# Mutating a minibinder against a PRC-barrel domain-containing protein

The target is a PRC-barrel domain-containing protein.

Target sequence: MERLSLKNTLLGIDIIQNGRLVAMDLNENQILGLVNDKMAKIIVTPIGGQGYIFGRGNQQLSPNVIKKVGVENVIVIATQNKLSSLKREPLLVDTGDTEVDNMLRGYMSVVTGYREKMIYMVV

Starting binder: SSNNNPNALDVLKYESKEELKNSLKSVFGMANLEGLPEEVFEFLASLAEIKDEEEAERLFKEKFGKELEEKGYNVDGIFELFYKLTKNN

Modelled complex:
Amino acid sequence: MERLSLKNTLLGIDIIQNGRLVAMDLNENQILGLVNDKMAKIIVTPIGGQGYIFGRGNQQLSPNVIKKVGVENVIVIATQNKLSSLKREPLLVDTGDTEVDNMLRGYMSVVTGYREKMIYMVV
Amino acid sequence: SSNNNPNALDVLKYESKEELKNSLKSVFGMANLEGLPEEVFEFLASLAEIKDEEEAERLFKEKFGKELEEKGYNVDGIFELFYKLTKNN
Repeated sequence: MERLSLKNTLLGIDIIQNGRLVAMDLNENQILGLVNDKMAKIIVTPIGGQGYIFGRGNQQLSPNVIKKVGVENVIVIATQNKLSSLKREPLLVDTGDTEVDNMLRGYMSVVTGYREKMIYMVV
Repeated sequence: SSNNNPNALDVLKYESKEELKNSLKSVFGMANLEGLPEEVFEFLASLAEIKDEEEAERLFKEKFGKELEEKGYNVDGIFELFYKLTKNN
């Protein structure tokens, strides 16, 4: 079974397979086709001073893609500098679909390599 | 880069430990962890075949836990990222 990881970015979505970049700057239809019948992970970093993990410039993954991949396969990663800039404020979502936003809301661990694991509220 | 990323990155099914190691290094770079010793990534890649999370974590911490903690790393976070990337849901 083939796995795909999706990294939500400001400029587009690249697909990495088996440690290799296999596609870049895909649109929604292309992503939906690629993740169909595959295990995928969405890797996101918070952006901006408000900490959007989806929305407000972090919008390349549509709510349909997020739903198809599954919210349990969303991995939030941040550097220590980014976490400091957020000042423990909640992370934000605005996928454009209230149902998907609600599925993402709640407490989420944010992975960092240099400090204790951080739990953040997603609103 | 030529596509003006940062890019989406999938951790995909791997055919070798080398492929998994390279995927781990790529994703860990997003948390500023690309500088971990190569042998840490090699060992994590070898743990991917162990289904029991508690056993894999024990083995990782037994081998590298003290060394990494002394250097200021979040050992629990390193293992968690590895596990999230390699676990089938």

All structures and outcomes here are computed predictions, with no experimental confirmation.

## Step 1: Binder positions 7 and 10

The predicted outcome of glutamine in place of Asn7 and isoleucine in place of Asp10 is a large improvement in target engagement. Asp10 lay against target Ser5. The binder now shifts, setting Ile10 among target Ile13, Ile15, Ile31, Val35 and Leu61, while its strand forms backbone hydrogen bonds with target Asp14, Ile16 and Ile43. In the preceding loop, Gln7 bonds to the backbone of target Thr45.

Such a nonpolar patch should suit isoleucine better than a charge, though neither mutation is tested alone. Both enter the baseline.

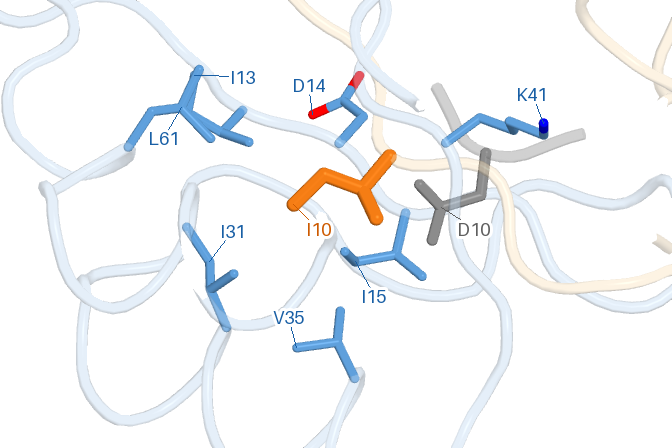
Isoleucine (orange) in place of Asp10 (gray), with target residues in blue, including Ile13, Val35 and Leu61. Dashes in these pictures mark polar contacts in a single prediction; the text counts only contacts that most of the models share.

## Step 2: Binder positions 9 and 10

For the variant with alanine in place of Leu9 and aspartate in place of Ile10, predicted affinity declines sharply. Leu9 rested on target Ile16 and Ile43. The variant cannot be placed reliably, so its contacts are unknown, but removing two large hydrophobic side chains plausibly unseats the strand. The baseline stays.

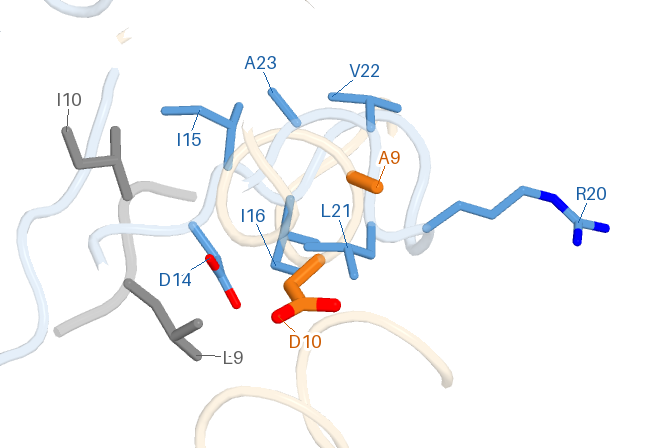
Alanine in place of Leu9 and aspartate in place of Ile10, laid onto the earlier pose near target Asp14, Ile15 and Ile16.

## Step 3: Binder positions 7, 9, 32 and 72

Swapping in asparagine in place of Gln7, methionine in place of Leu9, glycine in place of Asn32 and aspartate in place of Gly72 is expected to make a stronger binder. Flexible Met9 keeps leucine's contacts and also reaches target Asp14, while Asn7 preserves the backbone bond to target Thr45. Loop residues Gly32 and Asp72 only graze the target, and binder Glu80 gains a salt bridge to target Lys117. The credit cannot be divided, and all four mutations carry forward.

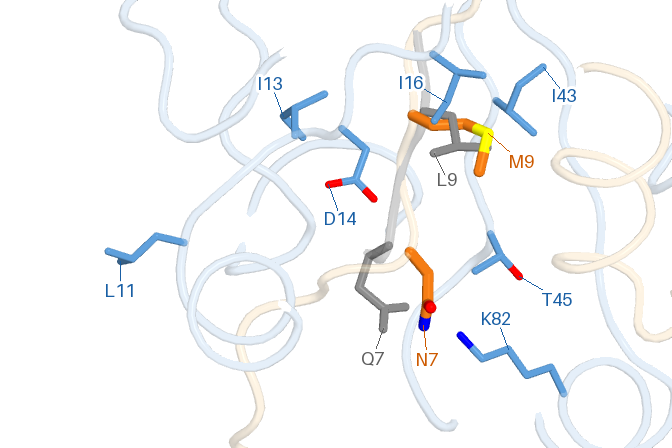
Asparagine in place of Gln7 and methionine in place of Leu9, with target Asp14, Ile16, Ile43 and Thr45.

## Step 4: Binder position 26

With isoleucine in place of Ser26, modelled binding comes out stronger than the baseline's. This serine in the first helix hydrogen-bonded to the backbone of target Gly19. Isoleucine instead nestles against target Ile16, Arg20 and Leu21, suggesting that covering nonpolar surface is worth more here than that bond. The mutation is kept.

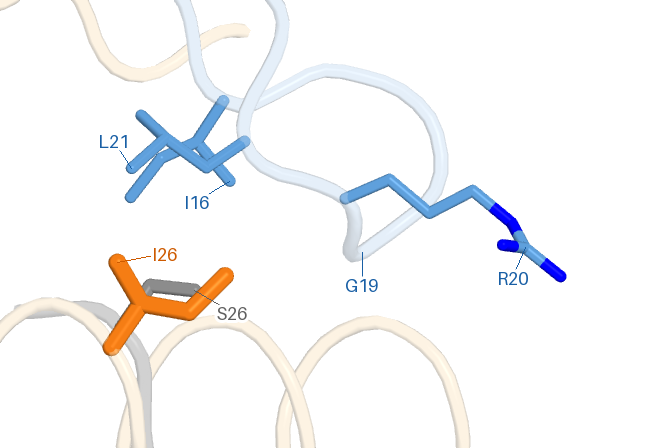
Isoleucine in place of Ser26, with target Ile16, Gly19, Arg20 and Leu21.

## Step 5: Binder positions 11 and 84

Under aspartate in place of Val11 and leucine in place of Lys84, predicted binding is essentially unaffected. Asp11 retains valine's contacts with target Ile16 and Ile43 and its backbone pairing with target Lys41. In the fourth helix, Leu84 still touches target Ile75 but cannot make lysine's hydrogen bond to target Ser109. Preserved backbone bonds may explain the tolerance. Neither mutation is kept.

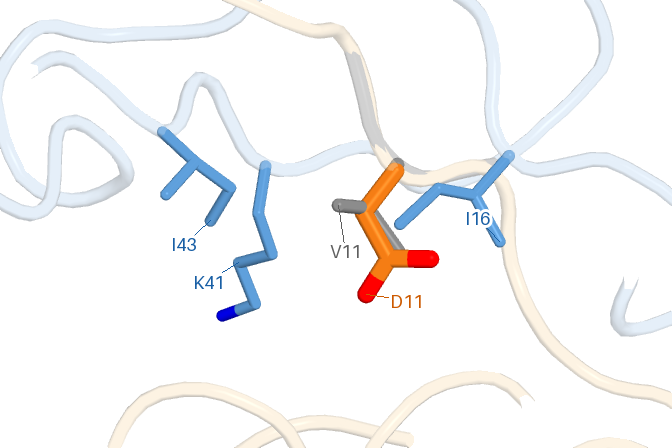
Aspartate in place of Val11, with target Ile16, Lys41 and Ile43.

## Step 6: Binder positions 3 and 7

The computed outcome of aspartate in place of Asn3 and isoleucine in place of Asn7 is a loss of engagement. Position 3 has little contact either way. Ile7 keeps the backbone pairing with target Thr45 and reaches target Leu11, Gly57 and Asn58, but asparagine's additional bond to that threonine disappears. Binder Ile26 also leaves target Arg20 and Leu21, so losses elsewhere may outweigh the new packing. The baseline stands.

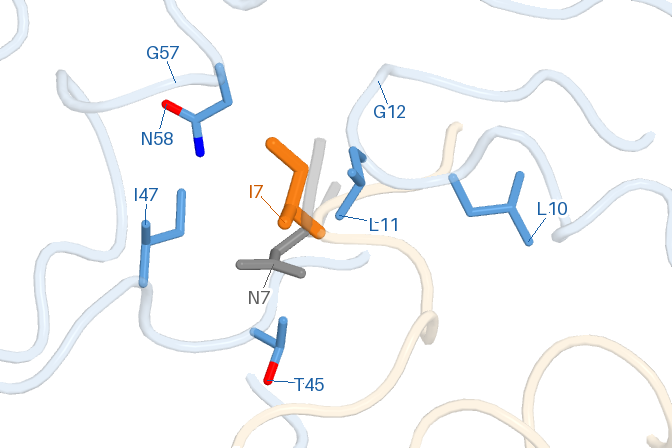
Isoleucine in place of Asn7, with target Leu11, Thr45, Ile47 and Asn58.

## Step 7: Binder position 32

For the variant with alanine in place of Gly32, predicted affinity holds about steady. The loop loses a backbone hydrogen bond to target Tyr114, while binder Asp72 and Asn74 rearrange their bonds to the same target loop, perhaps compensating. Glycine stays.

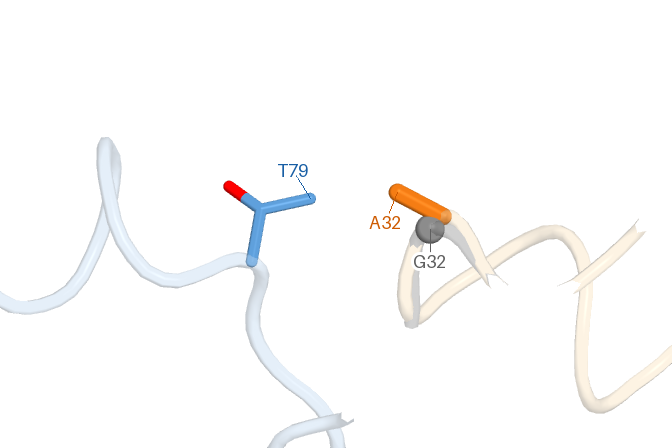
Alanine in place of Gly32, beside target Thr79.

## Step 8: Binder positions 30 and 85

Swapping in leucine in place of Met30 and isoleucine in place of Leu85 is predicted to leave a roughly equal binder. Leu30 keeps target Ile43 but loses target Ile77, and Ile85 only brushes target Ile75, where leucine sat snugly. These helix positions seem to tolerate modest hydrophobic exchanges. The baseline is unchanged.

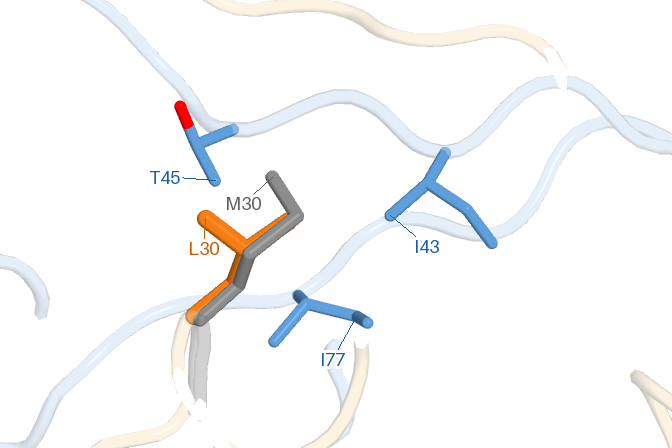
Leucine in place of Met30, with target Ile43, Thr45 and Ile77.

## Step 9: Binder positions 10 and 86

With glutamate in place of Ile10 and lysine in place of Thr86, computed binding comes out far weaker than the baseline's. Glu10 abandons target Ile13, Val35 and Leu61, and its backbone pairs with target Lys41 instead of Asp14 and Ile16. Binder Asn7 also loses its hold. Position 86 makes no lasting contact in either form, so a charge unsuited to the hydrophobic patch is the likelier cause. Both mutations are dropped.

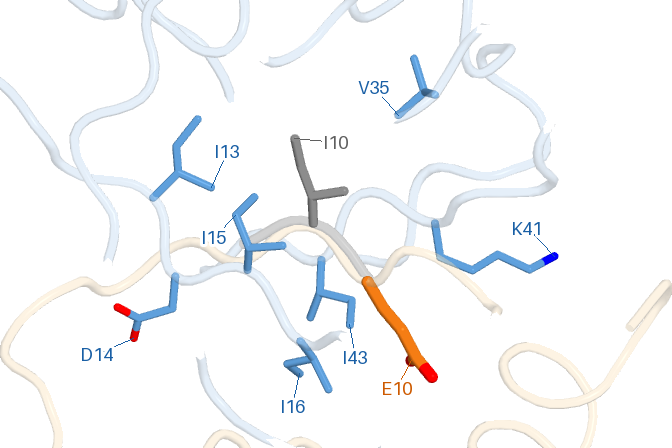
Glutamate in place of Ile10, with target Ile13, Ile16, Val35 and Lys41.

## Step 10: Binder positions 31 and 85

Under glutamine in place of Ala31 and tryptophan in place of Leu85, predicted binding is far worse. Ala31 sat lightly beside target Ile77, Ala78 and Thr79, and Leu85 met target Ile75. The larger replacements may crowd the interface, but no dependable pose emerges to show this. Neither is kept.

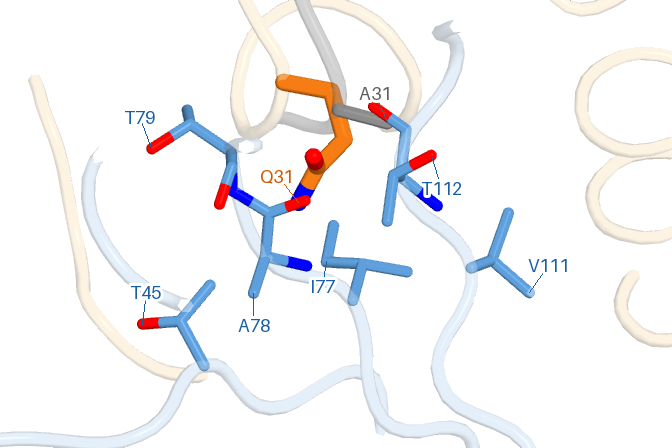
Glutamine in place of Ala31, with target Ile77, Ala78 and Thr79.

## Step 11: Binder positions 11 and 22

The modelled outcome of proline in place of Val11 and glutamate in place of Asn22 is a large loss of engagement. Position 22 touches target Gly19 either way. Pro11 loses the backbone pairing with target Lys41, and the binder shifts, its strand taking new partners. Proline has no amide hydrogen to donate and fits strands poorly, making it the probable cause. The baseline remains.

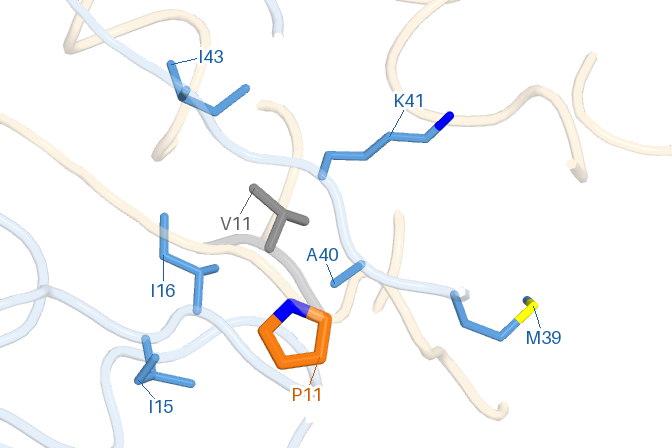
Proline in place of Val11, with target Ile15, Ile16, Lys41 and Ile43.

## Step 12: Binder positions 12, 14, 32 and 84

For the variant with valine in place of Leu12, alanine in place of Tyr14, and tyrosine in place of both Gly32 and Lys84, predicted affinity declines. The shorter Val12 keeps its strand pairing but loses target Ile15 and Leu34 while gaining target Lys38. Tyr32 and Tyr84 trade hydrogen bonds for packing against target Thr79 and Val111, respectively, and position 14 has no stable contact. Poorer hydrophobic burial at 12 is one possible cause. None is kept.

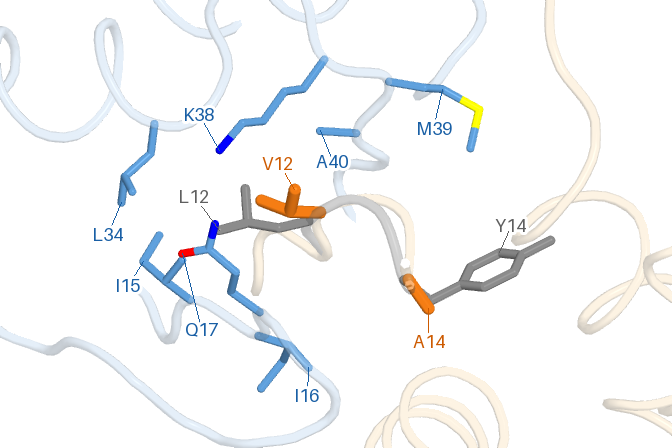
Valine in place of Leu12 and alanine in place of Tyr14, with target Ile15, Gln17, Leu34 and Lys38.

## Step 13: Binder positions 6 and 89

Swapping in isoleucine in place of Pro6 and glutamine in place of Asn89 is expected to strengthen binding. Pro6 hardly reached target Asp14, whereas Ile6 lies against both it and target Leu21. At the chain's end, Gln89 loosens the contact with target Met39. The added packing at 6 is the more plausible contributor, and both mutations join the baseline.

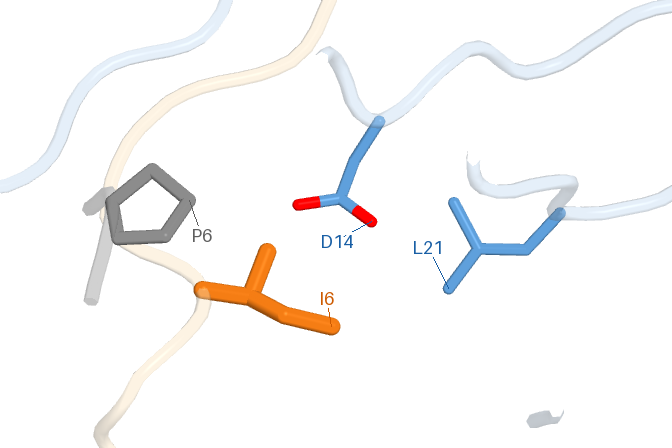
Isoleucine in place of Pro6, with the old binder laid onto the new pose beside target Asp14 and Leu21.

## Step 14: Binder positions 81 and 84

With isoleucine in place of Leu81 and tryptophan in place of Lys84, predicted binding comes out weaker than the baseline's. Ile81 still meets target Ile77 and Val111. Trp84 spreads onto target Lys41, Ile42, Ile43 and Asn73, but binder positions 80 and 84 lose their hydrogen bonds to target Ser109. Those bonds also vanish in step 5 without evident cost, so ring bulk or branching at 81 may matter more. Neither mutation is kept.

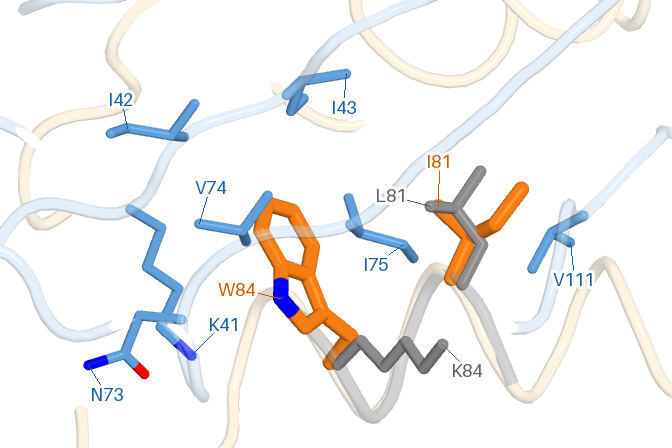
Isoleucine in place of Leu81 and tryptophan in place of Lys84, with target Lys41, Ile43, Ile75 and Val111.

## Step 15: Binder positions 9, 11, 31 and 74

Under glutamine in place of Met9, aspartate in place of Val11, valine in place of Ala31 and aspartate in place of Asn74, modelled binding is far worse. The binder moves, and positions 9 and 11 pair with target Ile16 instead of target Ile43 and Lys41. Val31 presses on target Ile77 and Ala78, while Asp74 loses a bond to target Thr112. Since Asp11 is tolerated in step 5, added polarity at 9 or the combination may be responsible. The baseline stands.

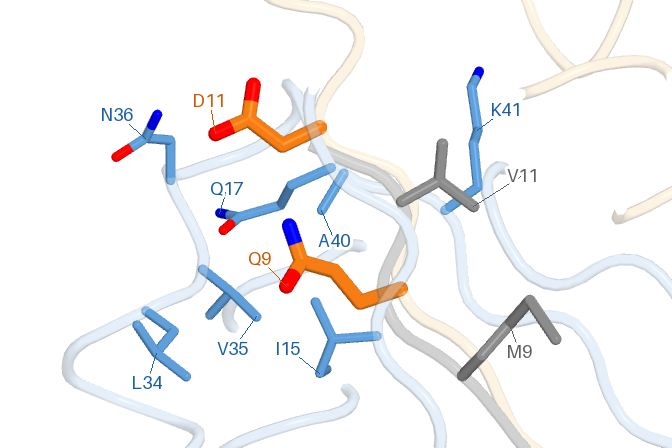
Glutamine in place of Met9 and aspartate in place of Val11, with the old binder laid onto the new pose near target Ile15, Gln17 and Val35.

## Step 16: Binder position 9

The predicted outcome of proline in place of Met9 is a large loss of engagement. Pro9 gives up methionine's packing and the backbone bond to target Ile43, touching target Leu61 instead. Binder Ile10 takes over that bond as the pose shifts, suggesting that proline throws the strand out of register. Methionine stays.

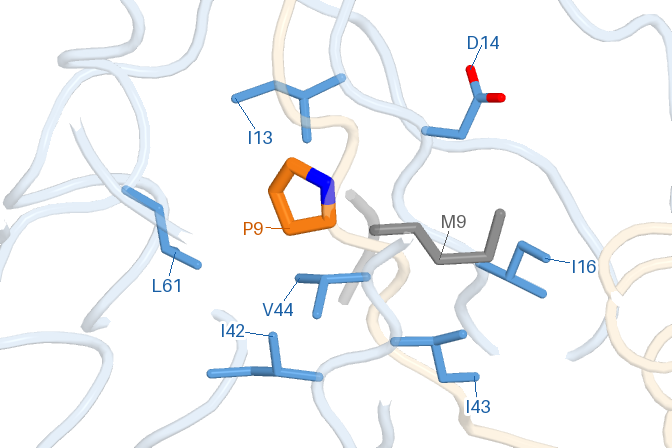
Proline in place of Met9, with target Asp14, Ile16, Ile43 and Leu61.

## Step 17: Binder position 31

For the variant with histidine in place of Ala31, computed affinity declines. Histidine leans on target Ile77, which alanine only skimmed, and the contacts do not explain the loss. A preference for a small side chain would also fit steps 10 and 15. Alanine stays.

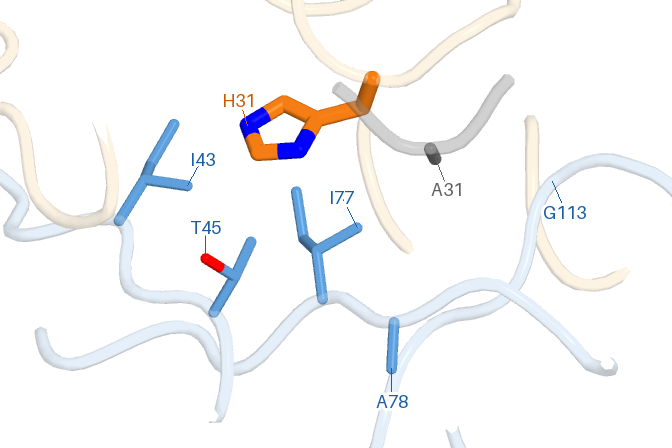
Histidine in place of Ala31, with target Ile77, Ala78 and Gly113.

## What the target wants from a binder

The best design comes from step 13 and is predicted to bind far better than the start. It differs by carrying Ile6, Met9, Ile10, Ile26, Gly32, Asp72 and Gln89.

Final binder: SSNNNINAMIVLKYESKEELKNSLKIVFGMAGLEGLPEEVFEFLASLAEIKDEEEAERLFKEKFGKELEEKDYNVDGIFELFYKLTKNQ

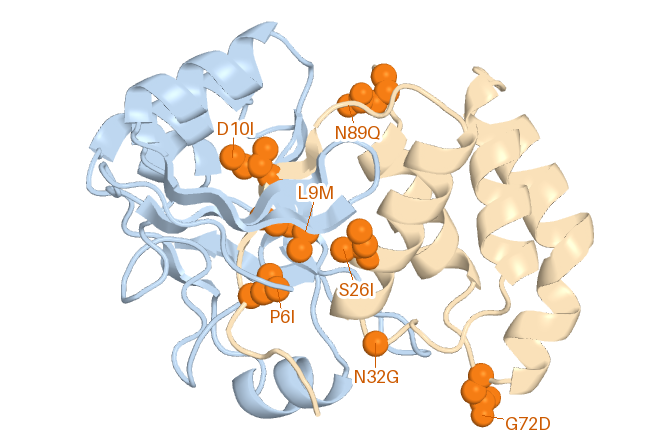
The final complex, with the target pale blue, the binder pale orange and side chains that differ from the start as orange spheres.

The predictions chiefly favor a hydrophobic binder strand at positions 9 to 12, its backbone paired with target Asp14 and Ile16 on one side and target Lys41 and Ile43 on the other. Binder Ile10 covers target Ile13, Val35 and Leu61, supported by methionine or leucine at 9 and leucine at 12.

Around the strand, they favor isoleucine at 26, and probably at 6, against target Leu21. The best design also keeps Asn7 paired with target Thr45, Asn74 bonded to target Thr112 and Gly113, and aliphatic side chains at 30, 81 and 85 over target Ile43, Ile75 and Ile77.

They disfavor proline in the strand, negative charge at 10 and, more tentatively, bulk at 31 or aromatic rings at 84. Extra contacts alone do not ensure better predicted binding, so new packing should preserve the strand's register.